Designing a minibinder against a heme oxygenase

A single tryptophan stood out among the alanines, leucines and phenylalanines of this mostly helical site on heme oxygenase from Falsirhodobacter. The binder was a three-helix minibinder of 88 residues. All structures here were predicted, and every outcome came from scoring those models rather than from an experiment.

Target sequence: MVHHALDMAVGSFDSLDSYHTYLRANHRFRAMIDPALAGVEVDGWRPRTLLPALNADMADLGLPLPEVRPAPPLTGSALLGCLYVTEGAALGGQILCRRAATLGLTTDHGARHLAGDASSWTAFLARLEAAEGYDADAAAEGAILTFEWAQAAFAKEPT

Starting binder: SIIAFIIRFLRKLAERFERMEEDGFDNLAFFLLFLLAAAYDPARRLKERARSRRGRDRYGELAEELEDAIDRAERIFDRFRRRRRRRD

Predicted complex (target, then binder):
Amino acid sequence: MVHHALDMAVGSFDSLDSYHTYLRANHRFRAMIDPALAGVEVDGWRPRTLLPALNADMADLGLPLPEVRPAPPLTGSALLGCLYVTEGAALGGQILCRRAATLGLTTDHGARHLAGDASSWTAFLARLEAAEGYDADAAAEGAILTFEWAQAAFAKEPT
Amino acid sequence: SIIAFIIRFLRKLAERFERMEEDGFDNLAFFLLFLLAAAYDPARRLKERARSRRGRDRYGELAEELEDAIDRAERIFDRFRRRRRRRD
Repeated sequence: MVHHALDMAVGSFDSLDSYHTYLRANHRFRAMIDPALAGVEVDGWRPRTLLPALNADMADLGLPLPEVRPAPPLTGSALLGCLYVTEGAALGGQILCRRAATLGLTTDHGARHLAGDASSWTAFLARLEAAEGYDADAAAEGAILTFEWAQAAFAKEPT
Repeated sequence: SIIAFIIRFLRKLAERFERMEEDGFDNLAFFLLFLLAAAYDPARRLKERARSRRGRDRYGELAEELEDAIDRAERIFDRFRRRRRRRD
């Protein structure tokens, strides 16, 4: 198992400036995708929407909220692929939360969006495993499209 | 199946990493790391299913395919991380 890769993530957030860069990028990503997740339900499970917590974290740190064009909604198998990416990428919140704490940020101030555990991911994965008849190619295309939106949101910013 | 989806996604992701500039990778490091970690749970579960004789017949080839896809993505990720170790 390669849990060592997760340990390398602990080296990030070395300064408040690096956290601001991360927070603006993640906020951009969620501003793009969370509107399309509103109202989504998969067999009684609902995806996490992080945008309200990210908005509050941005406000705590005095960072202005940009205008962000929402991503087009996805449906069917492509939506399941999208949810795999958004829920999977959020799994590391506990690790990032500990790093943010070294900068004085908490789940009550500046790091609200990092609160939580793996219960949403576990519930989603169980539904994805039980799903029948969905198109694996379409799901993979939805997932890679979602990754590309994240890539655009995390594009390097001038300082 | 979910496993077929994950294999296809990880292969597409590896192709994106191979073309990615180092600056783009650094900005996404947390995101990419957590996407790789997300695949470990399905991989672990599939390996467990493949431990019995009947499970190996049904799932063994698929479990190896998933491990190979994860390993490829990890090798690409590790290549970019070595830049941090050199500190040059």

The binder's first helix lay along the target's Tyr84, Ala140 and Ile144, while its second ran from the target's Phe154 past Ala89 to that tryptophan, Trp121. Each round made replacements in the parent sequence, meaning the best design so far, and was judged against it.

In round 1, F31Q with A38R was predicted to bind far worse. The binder's Phe31 had nestled among the target's Phe29, Val85, Ala89, Phe147 and Ala150. Of these, glutamine kept only Ala89, while reaching Phe154 and hydrogen bonding to Asn26. Arginine at 38 traded the target's Gly88 for Leu91. Both put polar groups into nonpolar surroundings, so either could have been responsible.

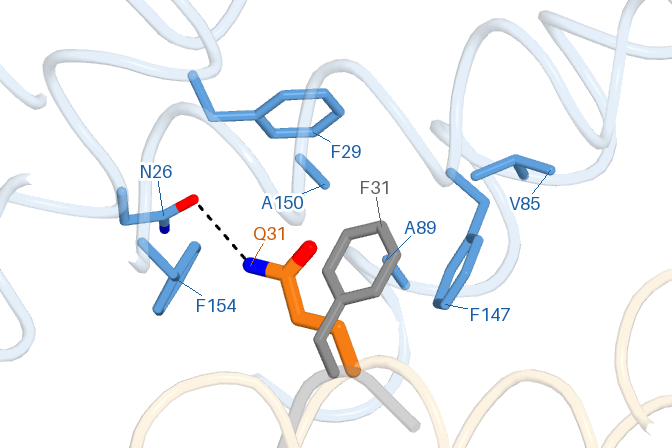
F31Q near target Phe29, Val85 and Ala89, with the old side chain gray, the new one orange and target residues blue. Dashes in these pictures mark polar contacts in a single prediction; only those that persist from model to model count as bonds in the text.

Round 2 tried R81Y, which was about level by the score. Tyrosine rested against the target's Met8, as arginine had on the binder's third helix, and the parent sequence stayed.

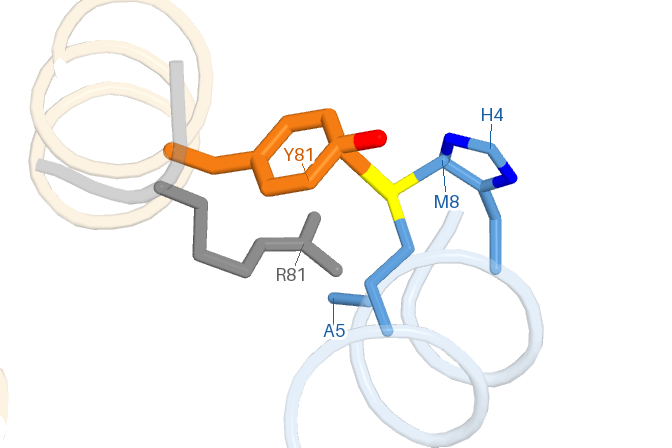
R81Y beside target His4, Ala5 and Met8.

F31Y, in round 3, was expected to reduce affinity. Tyrosine held the target's Ala89 and Ala150 and reached Phe154, but lost Phe29, Val85 and Phe147. Since it differs from phenylalanine only by a hydroxyl, the pocket probably accommodated that extra polar group poorly.

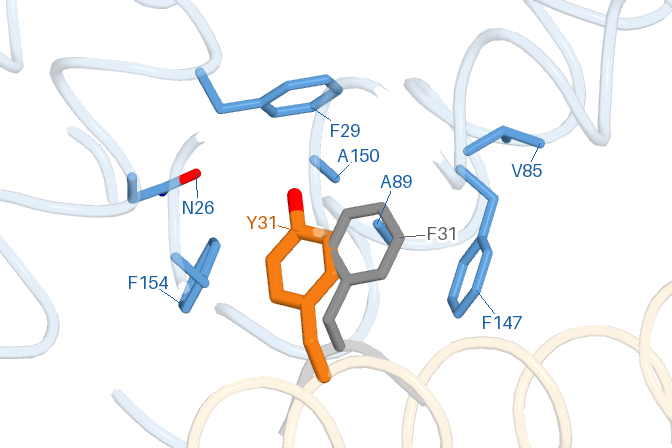
F31Y among target Phe29, Val85, Ala89 and Phe154.

Round 4 combined E74H and R84W, leaving predicted binding essentially unchanged. Histidine found the target's Met1, where glutamate had lacked a stable partner. Tryptophan lay against the target's Gly11 and Ser12, the latter only grazed by arginine. These added contacts brought no net benefit, and neither replacement was kept.

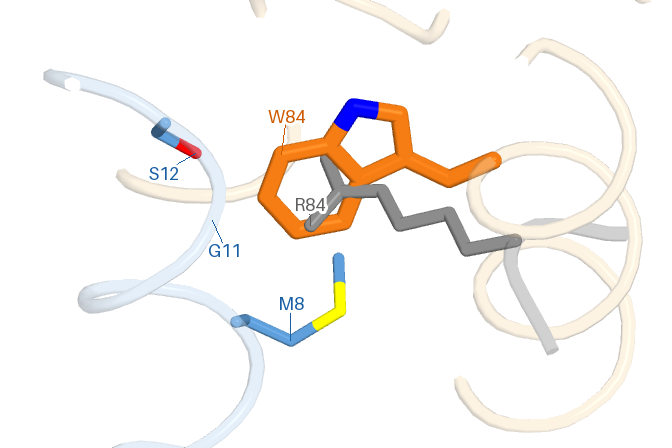
R84W near target Met8, Gly11 and Ser12.

The pairing of F31V and A38L in round 5 was inferior by the score. Valine made no lasting contact with the target, whereas leucine retained alanine's partners, the target's Gly88 and Trp121. The vacated phenylalanine pocket was the likelier cause, although the pairing prevented a firm assignment.

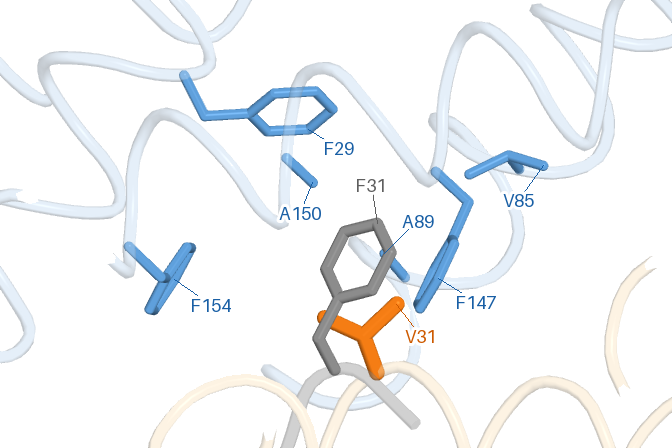
F31V with target Phe29, Val85, Ala89 and Phe147.

Round 6 introduced R16V and A38K, and the design was predicted to bind worse. Valine touched the target's Phe147 but gave up arginine's salt bridge to Glu148 and its contact with Ile144. Lysine, like arginine earlier at 38, touched the target's Leu91 and Trp121 but not Gly88. A helix approaching a glycine closely may leave little room, though the lost salt bridge could also explain the result.

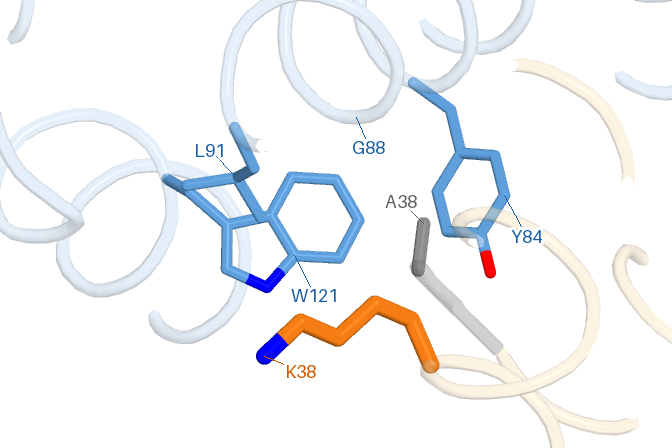
A38K beside target Gly88, Leu91 and Trp121.

In round 7, F9I was expected to lower affinity. Isoleucine kept the target's Tyr84 and Ala143 and added Ala140, but missed Val85 and Ile144. The binder's neighbouring Phe5 also lost its hold on the target's Ala136, Ala140 and Ala143. A shorter, branched side chain apparently could not span this surface as the ring had.

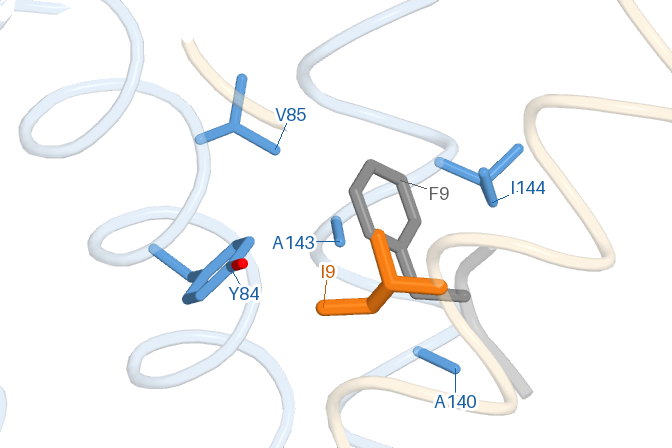
F9I among target Tyr84, Val85, Ala143 and Ile144.

D23H and L28R together were inferior by the score in round 8. Neither residue at 23 engaged the target consistently. The binder's Leu28 had sat against the target's Phe147, Gln151 and Phe154, whereas arginine merely brushed Phe154 and the chain's tail. Placing a charge on this aromatic patch was the more plausible cost.

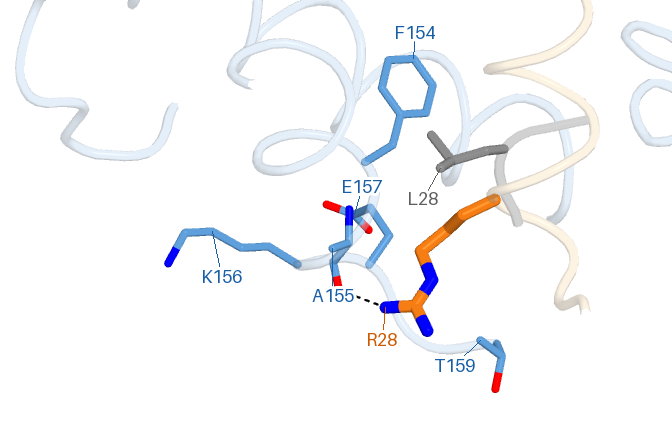
L28R near target Phe154, Glu157 and Thr159, with the old binder overlaid on the new pose.

Round 9 brought R45L and E74L, with worse predicted binding. Leucine at 45 still touched the target's Glu129 but could not reproduce arginine's salt bridge, while position 74 remained without a firm partner. The binder's Arg49 paired with Glu129 instead, so a missing charge pair did not fully explain the decline.

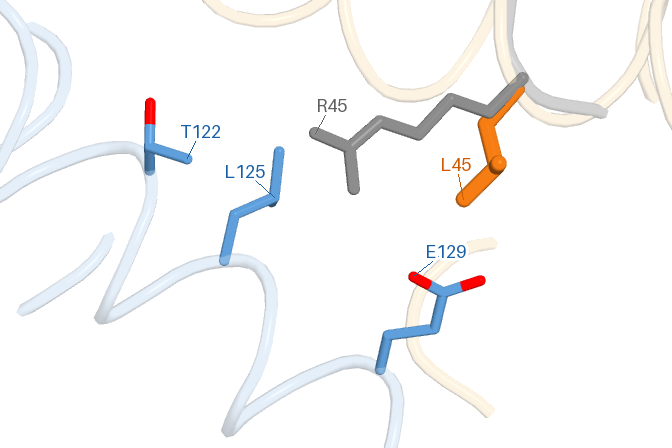
R45L beside target Leu125 and Glu129.

K12Q with P42K, in round 10, was expected to reduce affinity sharply. Glutamine retained the target's Ile144 but lost lysine's contact with Ala140 and its salt bridge to Glu141. The new Lys42 kept proline's contact with the target's Leu125 and formed a salt bridge to Glu129. Gaining one ion pair while losing another evidently did not make an even exchange, though neither replacement was isolated.

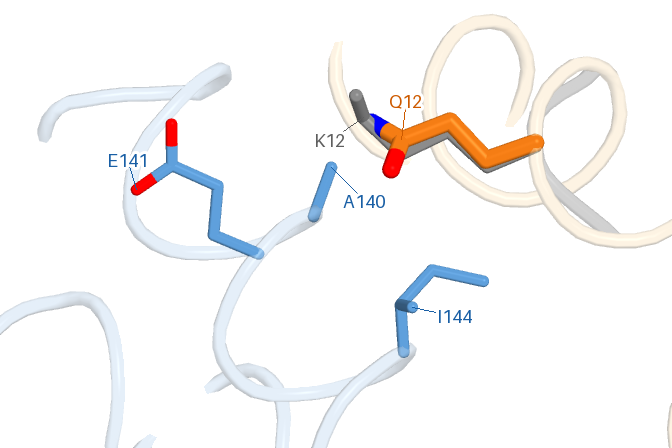
K12Q near target Ala140, Glu141 and Ile144.

In round 11, F34N was predicted to bind better. Phenylalanine had leaned on the target's Leu6, Ala89, Gly92 and Leu96. Asparagine stayed against Ala89 and hydrogen bonded to the backbone of both Ala89 and Gly92, while the binder's Phe30 gained contact with the target's Leu6 and Gly92. Glycine leaves its backbone accessible, so a small amide probably suited this spot, with the nearby ring taking over some of the packing. This design became the parent sequence.

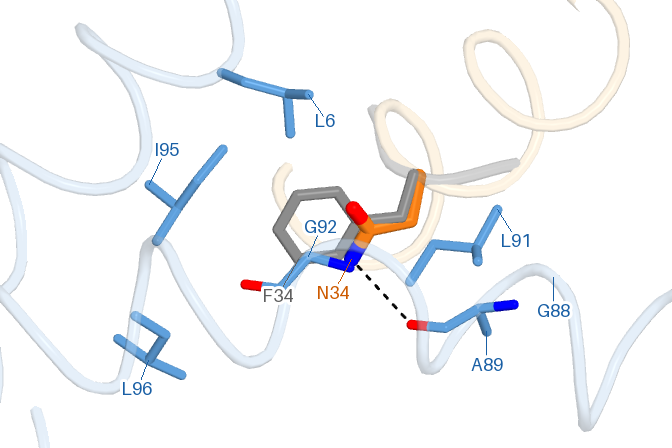
F34N among target Leu6, Ala89, Gly92 and Leu96.

Round 12 paired D26Y with E74S and was superior by the score. Tyrosine grazed the target's Ser12, where aspartate had made no consistent contact, and serine exchanged glutamate's faint contacts with the target's Met1 and Val2 for one with Ala5. Elsewhere, the binder's Phe30 reached the target's Tyr22, and the binder's Asn34 lost its hydrogen bond to Ala89. These shifts offered no clear explanation. Both replacements were carried forward.

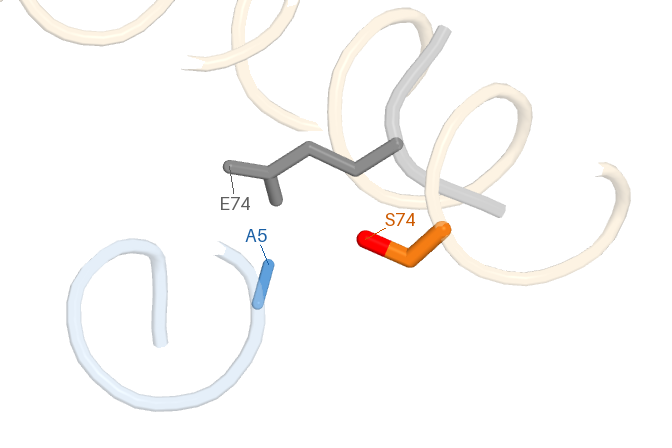
E74S beside target Ala5, with the old binder overlaid on the new pose.

R16H and F31Y, in round 13, were far inferior by the score. Histidine hydrogen bonded to the target's Gln151 and touched Phe147 and Glu148, but surrendered the salt bridge and the Ile144 contact. Tyrosine hydrogen bonded to the target's Asn26 and kept Phe29 this time, yet again lost Val85. F31Y had already been unfavourable alone, so histidine's share was uncertain.

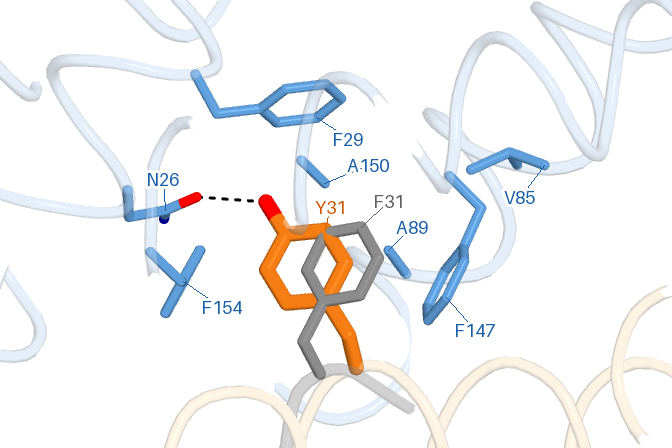
F31Y with target Asn26, Phe29, Val85 and Ala89.

For round 14, N27L with F77Y gave much worse predicted binding. The binder's Asn27 had hydrogen bonded to the backbone of the target's Glu157 and Pro158; leucine could only rest against Phe154, Glu157 and Thr159. Tyrosine at 77 kept the target's Met8 and Ala9, adding Ser12 and a hydrogen bond to the Ala9 backbone. Losing the polar hold on the tail may have mattered, as may the binder's Asp41 parting from the target's Trp121.

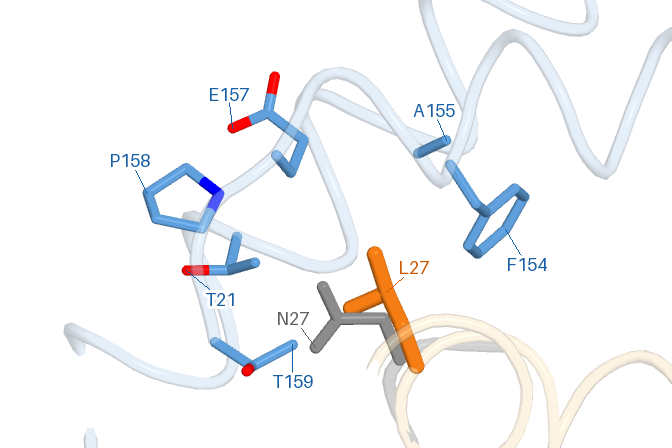
N27L near target Phe154, Glu157, Pro158 and Thr159.

Round 15 made S1N and I2M, which together were expected to enhance affinity. Asparagine hydrogen bonded to the backbone of the target's Tyr134 and also lay against that residue, where serine had offered only a backbone hydrogen bond. Methionine preserved isoleucine's contacts with the target's Leu128, Glu129 and Tyr134. The binder's tip may have fitted more snugly, but the credit belonged to the pair, and both entered the parent sequence.

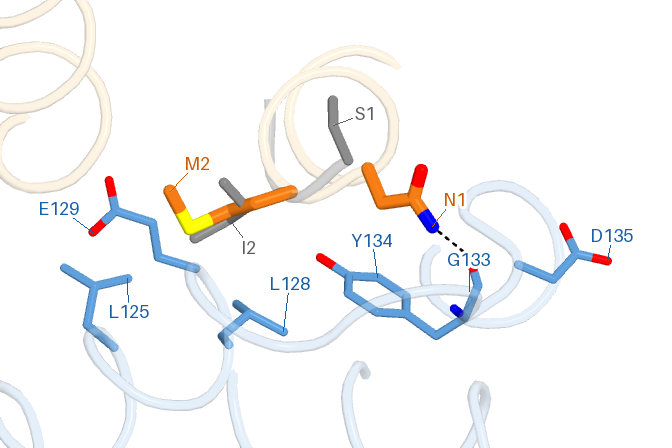
S1N and I2M near target Leu128, Glu129 and Tyr134.

F31I, in round 16, was predicted to bind far worse. Isoleucine retained the target's Ala89 and Phe154 but lost Phe29, Val85 and Ala150. Being hydrophobic was apparently insufficient without the reach and flat shape of phenylalanine.

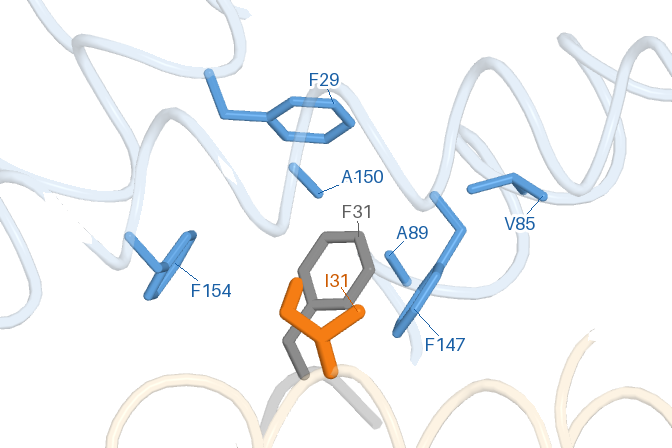
F31I among target Phe29, Val85, Ala89 and Ala150.

Round 17 returned to R81Y, which was inferior by the score. Arginine had rested on the target's Met8, whereas tyrosine only skimmed Met8 and Ala9, and the binder's Leu13 and Leu28 lost the target's Ile144 and Ala150, respectively. The same replacement had been neutral in round 2, suggesting that its effect depended on the rest of the binder.

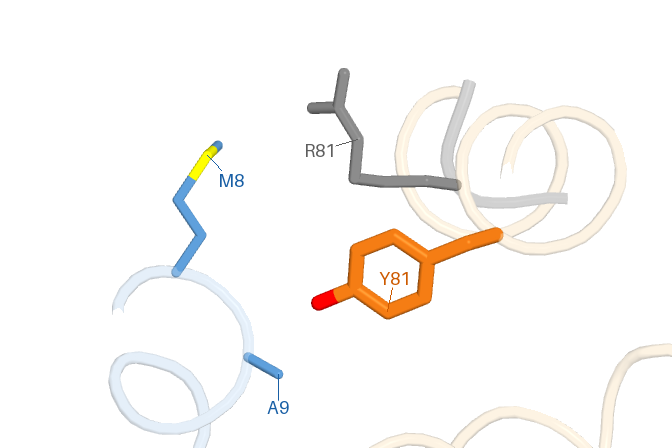
R81Y beside target Met8 and Ala9, with the old binder overlaid on the new pose.

The best design was therefore that of round 15, carrying S1N, I2M, D26Y, F34N and E74S. It was predicted to bind far better than the starting binder, and its interface was modelled with confidence.

Final binder: NMIAFIIRFLRKLAERFERMEEDGFYNLAFFLLNLLAAAYDPARRLKERARSRRGRDRYGELAEELEDAIDRASRIFDRFRRRRRRRD

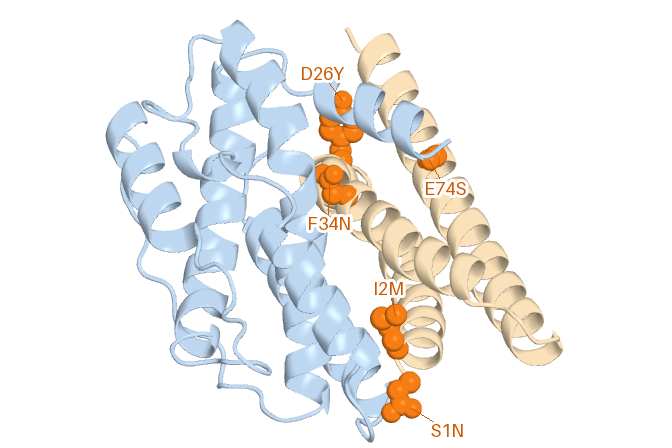
The final complex, with the target pale blue, the binder pale orange and side chains that differ from the start as orange spheres.

For this target, the predictions favoured a hydrophobic core with well-placed polar groups around it. The clearest preference was for phenylalanine at binder position 31, the only residue tried there that reached the target's Val85, and at position 9, spanning the target's Tyr84, Val85 and Ile144. Smaller or more polar substitutes at 31, and isoleucine at 9, were best avoided. The binder's Phe5 and Phe30 also packed broadly, though neither was varied. At position 34, the models preferred asparagine to a large ring, with its amide bonded to the backbone of the target's Gly92.

Evidence from paired replacements was less certain. It favoured keeping the binder's Leu28 on the target's Phe147 and Phe154, a small Ala38 against Gly88 and Trp121, and a polar Asn27 near the tail. It also supported positive charges at binder positions 12, 16 and 45, opposite the target's Glu141, Glu148 and Glu129. Asn1 with Met2, and Tyr26 with Ser74, were favoured as pairs in the binder, while adding aromatic bulk along its third helix brought no predicted gain.